# Designing a minibinder against a DUF4325 domain: a review of the candidates

The target is a DUF4325 domain-containing protein from unclassified Pseudoalteromonas. Its binding site poses a mixed chemical problem: acidic side chains crowd one side, an exposed phenylalanine and a tyrosine offer greasy, aromatic surface, and a run of serines beside an arginine asks for polar partners. A binder has to satisfy all three at once.

Target sequence: MIKLNLKDFSKSPFGRYKSDSKYSAEVFRDTILIPALLSNEHVELDLNGLDVELGSSFLEETFGGLVRSNKFSSTELTTRLTLVSDDSYDVKRIEKYITNASKSHQGFAAKMNR

Starting binder, 88 residues: SSSESSSEAEAQDARLMRMFAYLFPMLRELIRRVAADGEDEEAAMNFMSAIMDEFDADKDDMSPETRRRLKEQLQEEQKELRRAREAQ

The predicted pose of the binder on its target:
């Protein structure tokens, strides 16, 4: 198990893509969160201590992007990823984004019949 | 009607207003740099695009009044960026 603090990446993460900001979802997801999930059975991610409220684009790209990466299922994430936050709004949006991305991924996978 | 639903909507609205209040000064500074000497034009355009994407992602969690206010402010910032770029 490893503990990650989002504030150690940035106290003001923002945006979806690295072209938006070096502290964007794409950068965090691809350089920190995915590697941590690939190397550890359990990841605890603490969202507290930021200077700015987390935006929907950052959260959706980070966590919906985990599912869209085809490396993790939404079911897998419920047991392998633990969110630590004093703010239930952040957690509720993250759960929604994972669920929404899973619905889209399920439809895509079904169409790729092998 | 549920007071819990109204209270959640008000809290979400306030959080989004605080987030944009943090982001707008950063955007205005980038626009100022473009206007002054043309520096950071690509960064300003990318940041403007990212803030517009954020607004689009959050608009359904906003009250109609907050959505209208933020959209109007974003449109004004787009005009200012366009003017700053044209001055170069």

On the target, the acidic side comprises Asp51, Glu53 and Asp87, the aromatics are Phe14 and Tyr89, and the polar stretch is Ser56 and Ser57, with Arg93 nearby. The starting binder met the acidic side and Tyr89 mainly with helix 1, and Phe14 and the serines mainly with helix 2.

All structures and outcomes here were computed from modelled interfaces; none was measured in the laboratory. Each candidate was built from the best design so far and compared with it.

## 1. R15K/L23I/N46H/A57Q

Predicted binding after R15K/L23I/N46H/A57Q was weaker, so the starting design stayed in place. On helix 1, Lys15 kept its salt bridge to target Asp87 and added one to Glu53, while Ile23 still covered Phe14. On helix 2, His46 lost Asn46's hydrogen bond to the Ser19 backbone, and Gln57 gained one to Arg16. The lost bond may have mattered, but the contacts do not settle it.

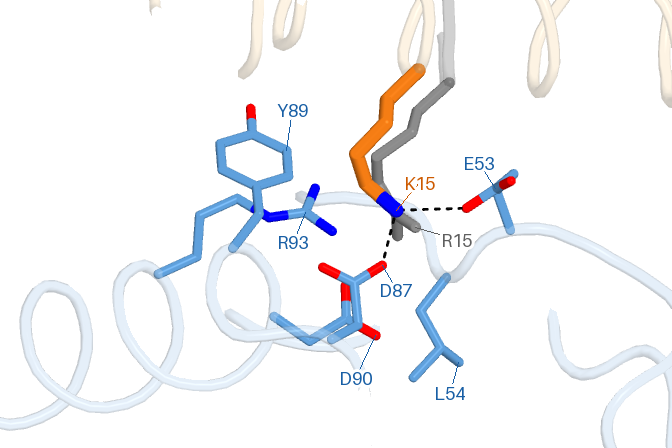
R15K beside target residues Glu53, Asp87 and Tyr89, with the old side chain in gray, the new one in orange and the target in blue. Only one of the repeated predictions is pictured each time, with dashes for its possible hydrogen bonds; a bond that most other predictions lack is treated as absent in the text.

## 2. R15V/F47L/E54D/D61E

The predicted outcome of R15V/F47L/E54D/D61E was a large loss of binding to the target, and the mutations were dropped. Before, Arg15 paired with target Asp87, Phe47 covered Phe14, Glu54 hydrogen-bonded to Ser56 and Ser57, and Asp61 to Tyr89. The new model was too uncertain to read contacts from. Valine cannot replace arginine's charge, which probably hurt, though the mutations were not separated.

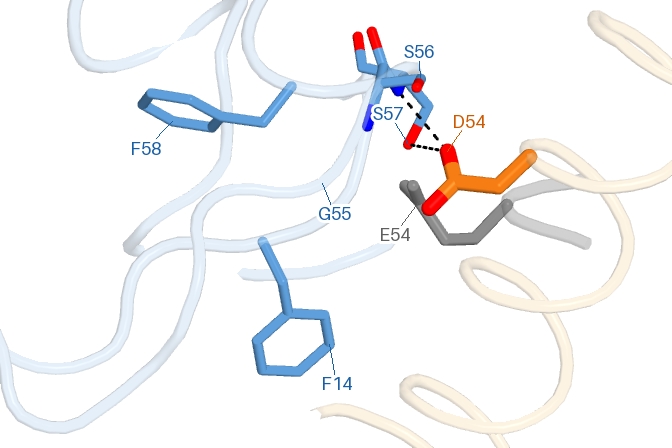
E54D on helix 2, near target residues Phe14, Gly55, Ser56 and Ser57.

## 3. E8R/L23G/F47W/E54K

For E8R/L23G/F47W/E54K, the predicted outcome was a large loss of affinity; the starting design was kept. Residue 8 had no steady contact before or after. Leu23 and Phe47 had both covered target Phe14, and Glu54 had held Ser56 and Ser57. The binder now sat in a different place, and all of those contacts were gone. A likely contributor is lysine's reversal of the charge at position 54.

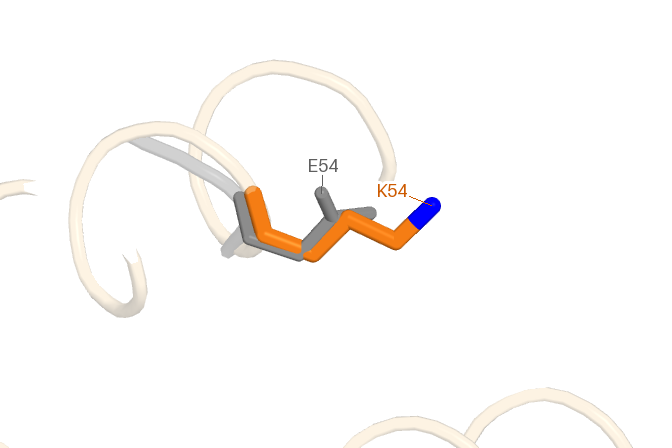
E54K, with the old binder laid onto the new pose and no target residue close enough to be drawn.

## 4. Q12I/N46G/I51M/R82Q

Predicted binding after Q12I/N46G/I51M/R82Q was stronger, and this candidate became the best design so far. On helix 1, Ile12 still lay against target Tyr89, where a nonpolar side chain plausibly suits the ring better than glutamine. On helix 2, Met51 still covered Phe14, while Gly46 gave up the hydrogen bond to Ser19. Residue 82, on helix 3, was away from the interface. Arg15 also gained a hydrogen bond to the Leu54 backbone. Which mutation helped most is unknown.

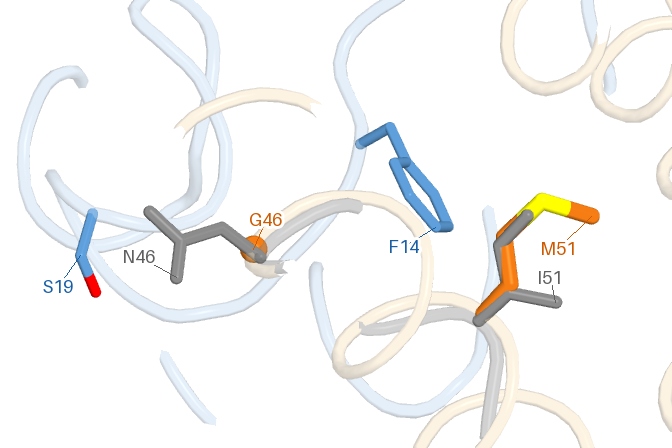
N46G and I51M on helix 2, near target residues Phe14 and Ser19.

## 5. D58F/D61I

The predicted outcome of D58F/D61I was a large loss of binding to the target, so neither mutation was carried forward. Both sit on helix 2. Asp58 had hydrogen-bonded to target Ser56 and formed a salt bridge with Arg93; Phe58 merely rested against Ser56. Asp61's hydrogen bond to Tyr89 vanished with isoleucine. The simplest inference is that uncharged, nonpolar side chains could not replace these polar contacts.

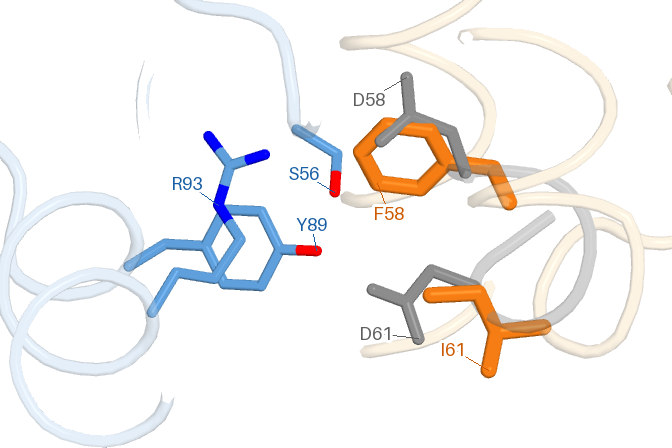
D58F and D61I near target residues Ser56, Tyr89 and Arg93.

## 6. R15E/L16I/L23R/D53E

For R15E/L16I/L23R/D53E, the predicted outcome was a large loss of affinity, and the best design so far was unchanged. Arg15 had bridged target Asp87 and Asp90, and Leu23 had covered Phe14. Leu16 and Asp53 made only marginal contact, with Tyr89 and Ser57 respectively. No reliable new pose emerged. Glutamate at position 15 would face acidic residues, a probable source of repulsion.

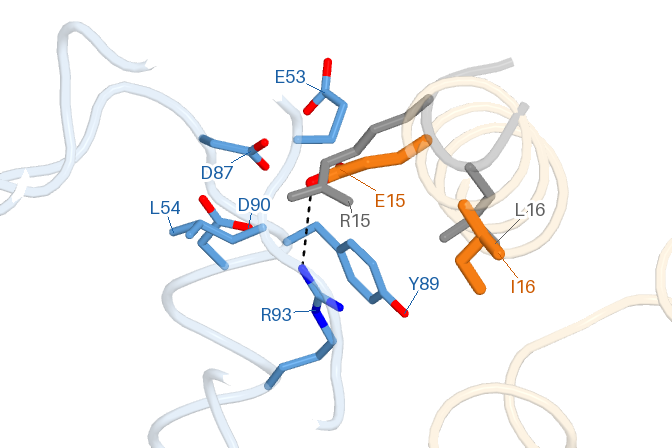
R15E and L16I on helix 1, near target residues Glu53, Asp87, Tyr89 and Asp90.

## 7. I12Y/F47Y/D53Y/E54L

Predicted binding after I12Y/F47Y/D53Y/E54L was much weaker, and the candidate was set aside. Ile12 had lain against target Tyr89, Phe47 against Phe14, and Asp53 at the edge of Ser57. Glu54 had hydrogen-bonded to Ser56 and Ser57. The new arrangement could not be modelled with confidence. Leucine cannot form side-chain hydrogen bonds, so E54L is a reasonable suspect, but not a proven one.

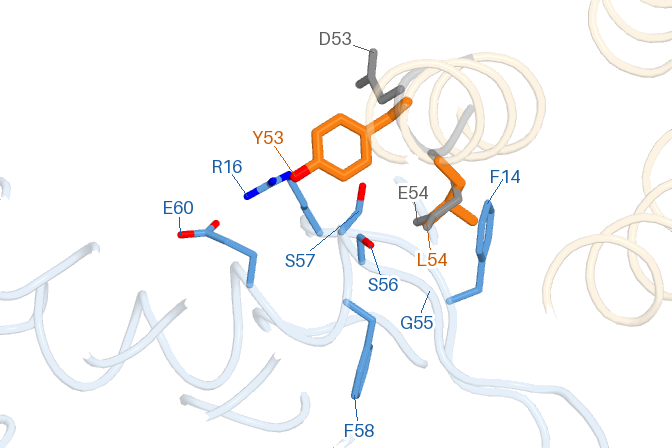
E54L and D53Y, laid onto the earlier design's pose, near target residues Phe14, Arg16, Ser56 and Ser57.

## 8. L16N/A50E/D58E/D61L

The predicted outcome of L16N/A50E/D58E/D61L was a loss of binding to the target, and the best design so far stood. On helix 2, Glu50 gained hydrogen bonds to the backbone of target Arg16 and Tyr17, but came close to Asp20, where like charges may have offset the gain. Glu58 kept Ser56 and Arg93 and added Tyr89. Leu61 lost Asp61's hydrogen bond to Tyr89, and Asn16, on helix 1, lost its slight contact there.

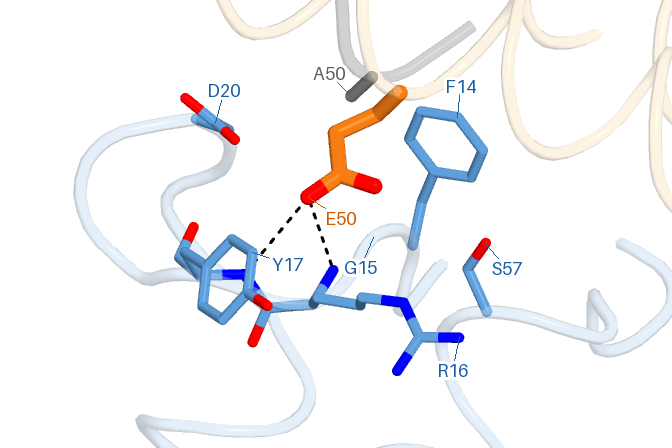
A50E on helix 2, near target residues Phe14, Arg16, Tyr17 and Asp20.

## 9. Y22F/F47Y

For Y22F/F47Y, the predicted outcome was no real change in affinity, so the best design so far was retained. Phe22, on helix 1, touched the same target residues as Tyr22: Ser12, Asp51 and Val52. Tyr47, on helix 2, still covered Phe14. Both swaps kept an aromatic ring and changed only a hydroxyl, which probably explains the small effect.

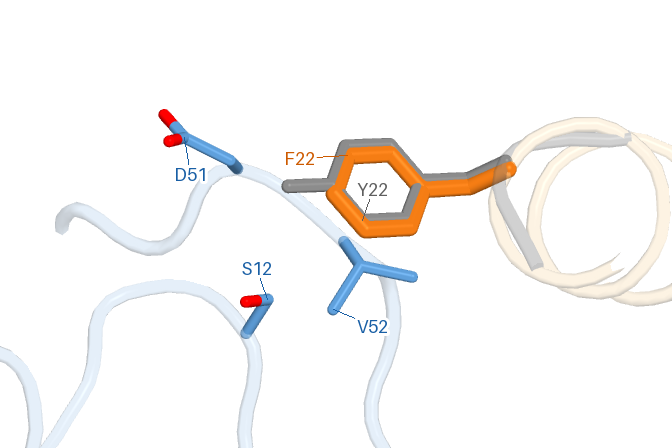
Y22F on helix 1, near target residues Ser12, Asp51 and Val52.

## 10. D58E/L70I

Predicted binding after D58E/L70I was stronger, and the pair was carried forward as the best design so far. On helix 2, Glu58 kept the hydrogen bond to target Ser56 and added one to its backbone, although the Arg93 salt bridge was absent from this model. Asp61 also lost its hydrogen bond to Tyr89. Residue 70, on helix 3, touched nothing on the target. Glutamate's longer side chain, with the same charge, is the likelier source of the gain.

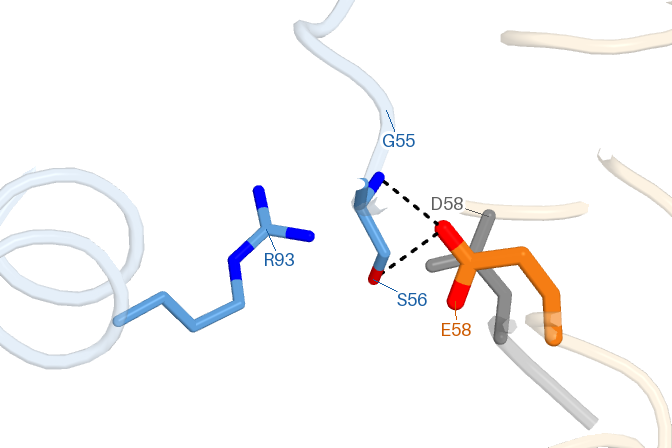
D58E on helix 2, near target residues Gly55, Ser56 and Arg93.

## 11. R15K/R18H/Y22D/E54R

The predicted outcome of R15K/R18H/Y22D/E54R was a large loss of binding to the target, and none of the four was kept. Arg15 had bridged target Asp87 and Asp90, Arg18 had bridged Glu53, Tyr22 had covered Val52, and Glu54 had held Ser56 and Ser57. The pose became unreliable. Y22D would set a negative charge beside Asp51, a plausible penalty among several.

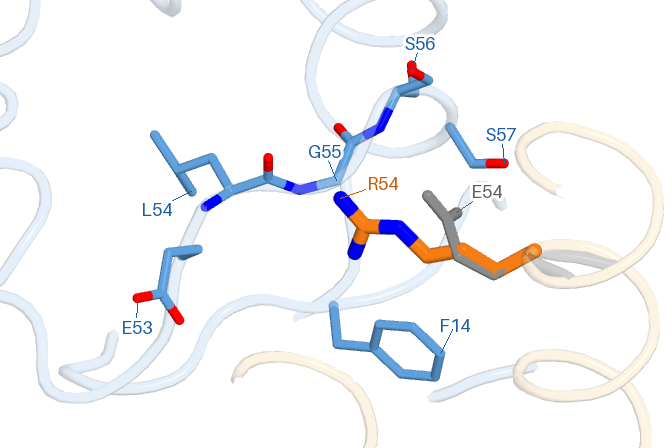
E54R, laid onto the earlier design's pose, near target residues Phe14, Glu53, Ser56 and Ser57.

## 12. S2E/Y22V/S49G/A57I

For S2E/Y22V/S49G/A57I, the predicted outcome was a gain of affinity, and the candidate became the best design so far. On helix 1, Val22 kept contact with target Asp51 and Val52 but let go of Ser12. On helix 2, Ile57 brushed Arg16 and Ser56 as well as Ser57. Arg15 also gained a salt bridge to Glu53. Residues 2 and 49 had no steady contact. The larger nonpolar side chain at 57 may have helped, but the contacts do not single out a cause.

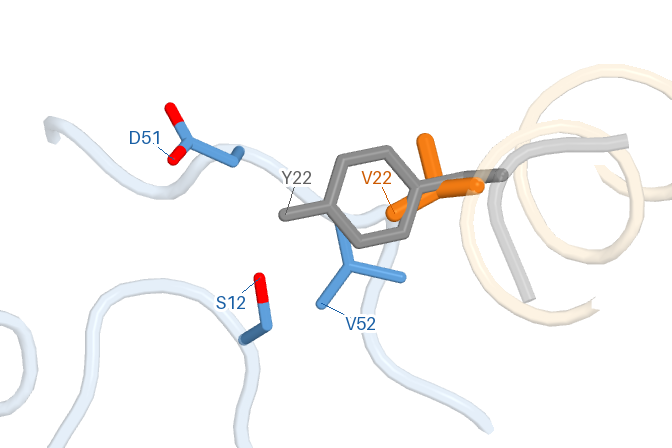
Y22V on helix 1, near target residues Ser12, Asp51 and Val52.

## 13. R15E/R18Q/F47H/D61Y

Predicted binding after R15E/R18Q/F47H/D61Y was much weaker, so the best design so far held. On helix 1, Glu15 replaced salt bridges to target Glu53 and Asp87 with like charges, the clearest likely cause. Gln18 lost its own salt bridge to Glu53. On helix 2, His47 still touched Phe14, but Tyr61 lost the last slight contact with Tyr89.

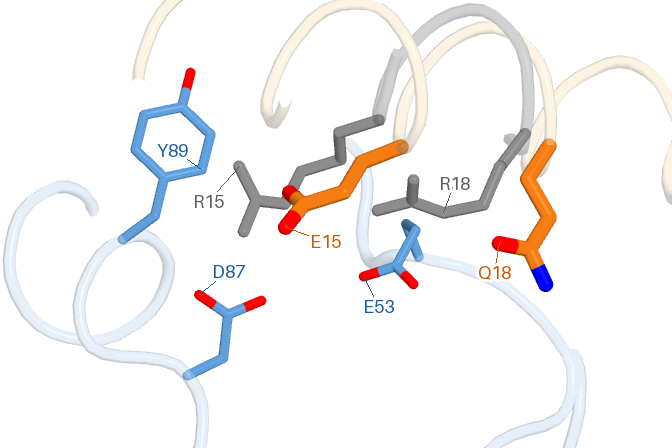
R15E and R18Q on helix 1, near target residues Glu53, Asp87 and Tyr89.

## 14. I12E/M19F/G46L/E58F

The predicted outcome of I12E/M19F/G46L/E58F was a large loss of binding to the target, and the mutations were discarded. Ile12 had lain on target Tyr89, Met19 on Glu53 and Gly55, and Gly46 near Ser19. Glu58 had held Ser56 and Arg93. No dependable pose remained. Phenylalanine at 58 has no charge to pair with Arg93, a likely part of the loss.

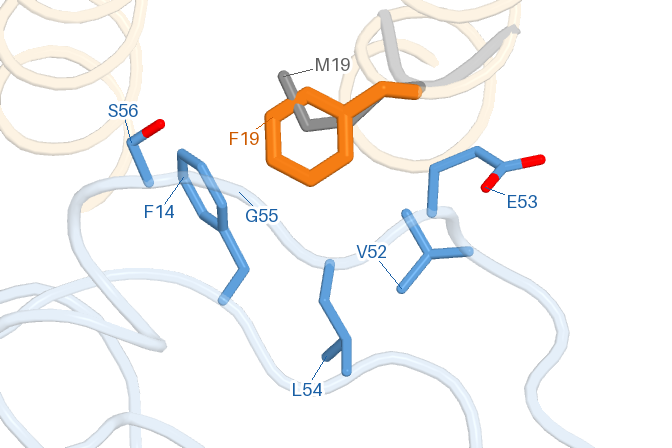
M19F, laid onto the earlier design's pose, near target residues Val52, Glu53 and Gly55.

## 15. R18W/M51Q

For R18W/M51Q, the predicted outcome was a large loss of affinity, and the best design so far was left as it was. Arg18, on helix 1, had formed a salt bridge with target Glu53; Met51, on helix 2, had covered Phe14. The model no longer placed the binder convincingly. Tryptophan is bulky and lacks the charge to pair with Glu53, but the share due to M51Q is unknown.

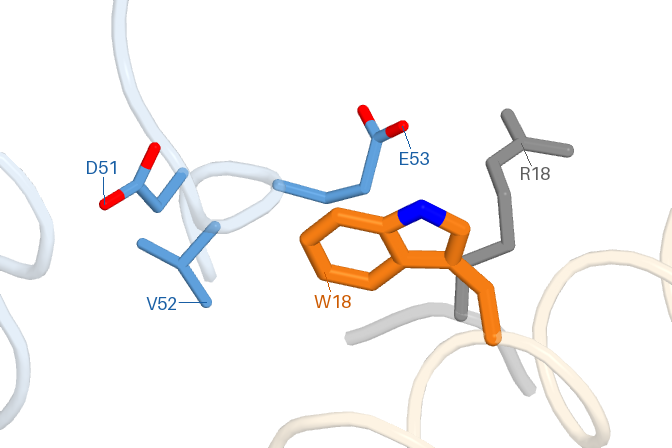
R18W, laid onto the earlier design's pose, near target residues Asp51, Val52 and Glu53.

## 16. R15H/R18E/E54S/E58A

Predicted binding after R15H/R18E/E54S/E58A was much weaker, and nothing was carried forward. The mutations struck all four charged anchors: Arg15 and Arg18, which paired with target Glu53 and, for Arg15, Asp87; Glu54, bound to Ser56 and Ser57; and Glu58, bound to Ser56 and Arg93. The resulting pose was not trustworthy. Losing so many charged partners together probably explains the drop.

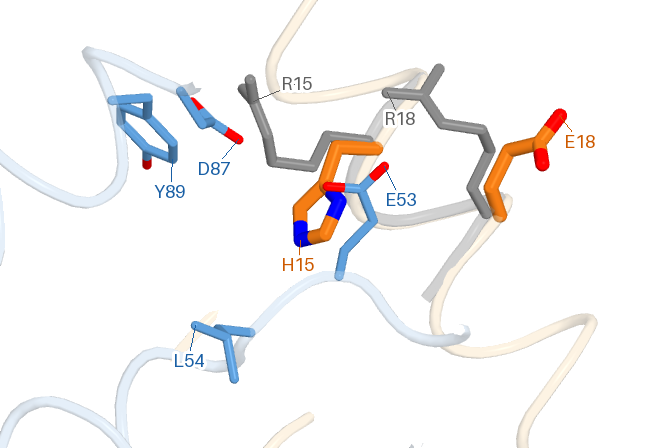
R15H and R18E, laid onto the earlier design's pose, near target residues Glu53, Asp87 and Tyr89.

## 17. E4Y/A50W/E58F/D61Y

The predicted outcome of E4Y/A50W/E58F/D61Y was a large loss of binding to the target, and the mutations were rejected. Residue 4 had no steady contact. Ala50 had sat against target Phe14 and Asp20, Glu58 had held Ser56 and Arg93, and Asp61 had barely reached Tyr89. The new pose was unclear. Tryptophan is far larger than alanine and may not have fitted at position 50.

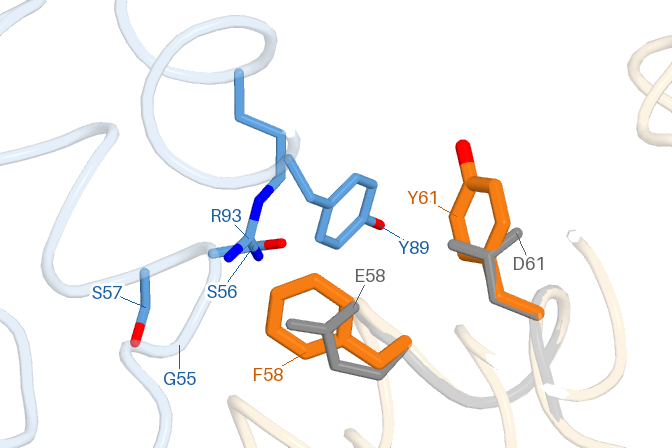
E58F and D61Y, laid onto the earlier design's pose, near target residues Ser56, Ser57, Tyr89 and Arg93.

## The final design

The overall best was the S2E/Y22V/S49G/A57I candidate, which also carried the mutations kept earlier. Its predicted binding was far stronger than the starting design's, with a confidently modelled interface.

Final binder: SESESSSEAEAIDARLMRMFAVLFPMLRELIRRVAADGEDEEAAMGFMGAMMDEFDIEKDDMSPETRRRIKEQLQEEQKELQRAREAQ

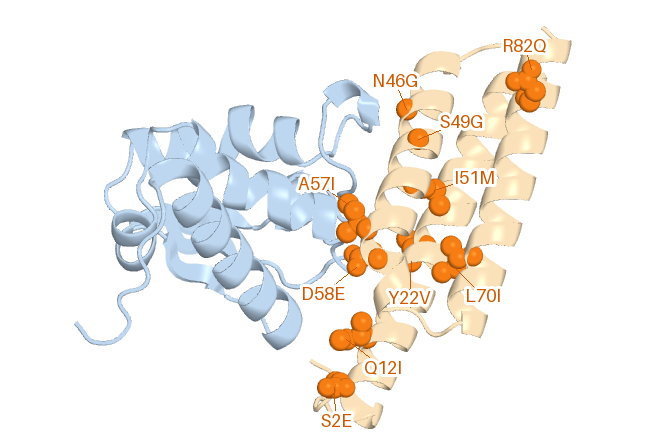
The whole final complex, with the target in pale blue, the binder in pale orange and the side chains that differ from the start as orange spheres.

## What this target wants from a binder

The predictions favor a positively charged edge on helix 1. Arginine at 15 and 18 pairs with the target's Glu53, and Arg15 also with Asp87; every replacement tried at either position came in a losing candidate, though always with other mutations. Acidic side chains there are best avoided. Nonpolar residues are favored at 12, 19 and 23, against Tyr89, Gly55 and Phe14 respectively. Position 22 is more forgiving: phenylalanine was neutral alongside F47Y, and valine appeared in a gain.

On helix 2, the predictions favor glutamate at 54 for Ser56 and Ser57, and at 58 for Ser56 and Arg93. No substitute for Glu54 was in a winning candidate, not even aspartate. At 58, glutamate looks better than aspartate, while phenylalanine and alanine appeared only in large losses. Phe14 calls for an aromatic residue at 47, where tyrosine was tolerated once, a small one at 50 and a nonpolar one at 51.

Some positions remain open. Glycine at 46 was compatible with a gain despite losing a hydrogen bond, and the contact from Asp61 to Tyr89 faded in a winning candidate, yet every replacement of Asp61 came in a losing one. Since most mutations were tested in groups, the next useful step would be to try them singly.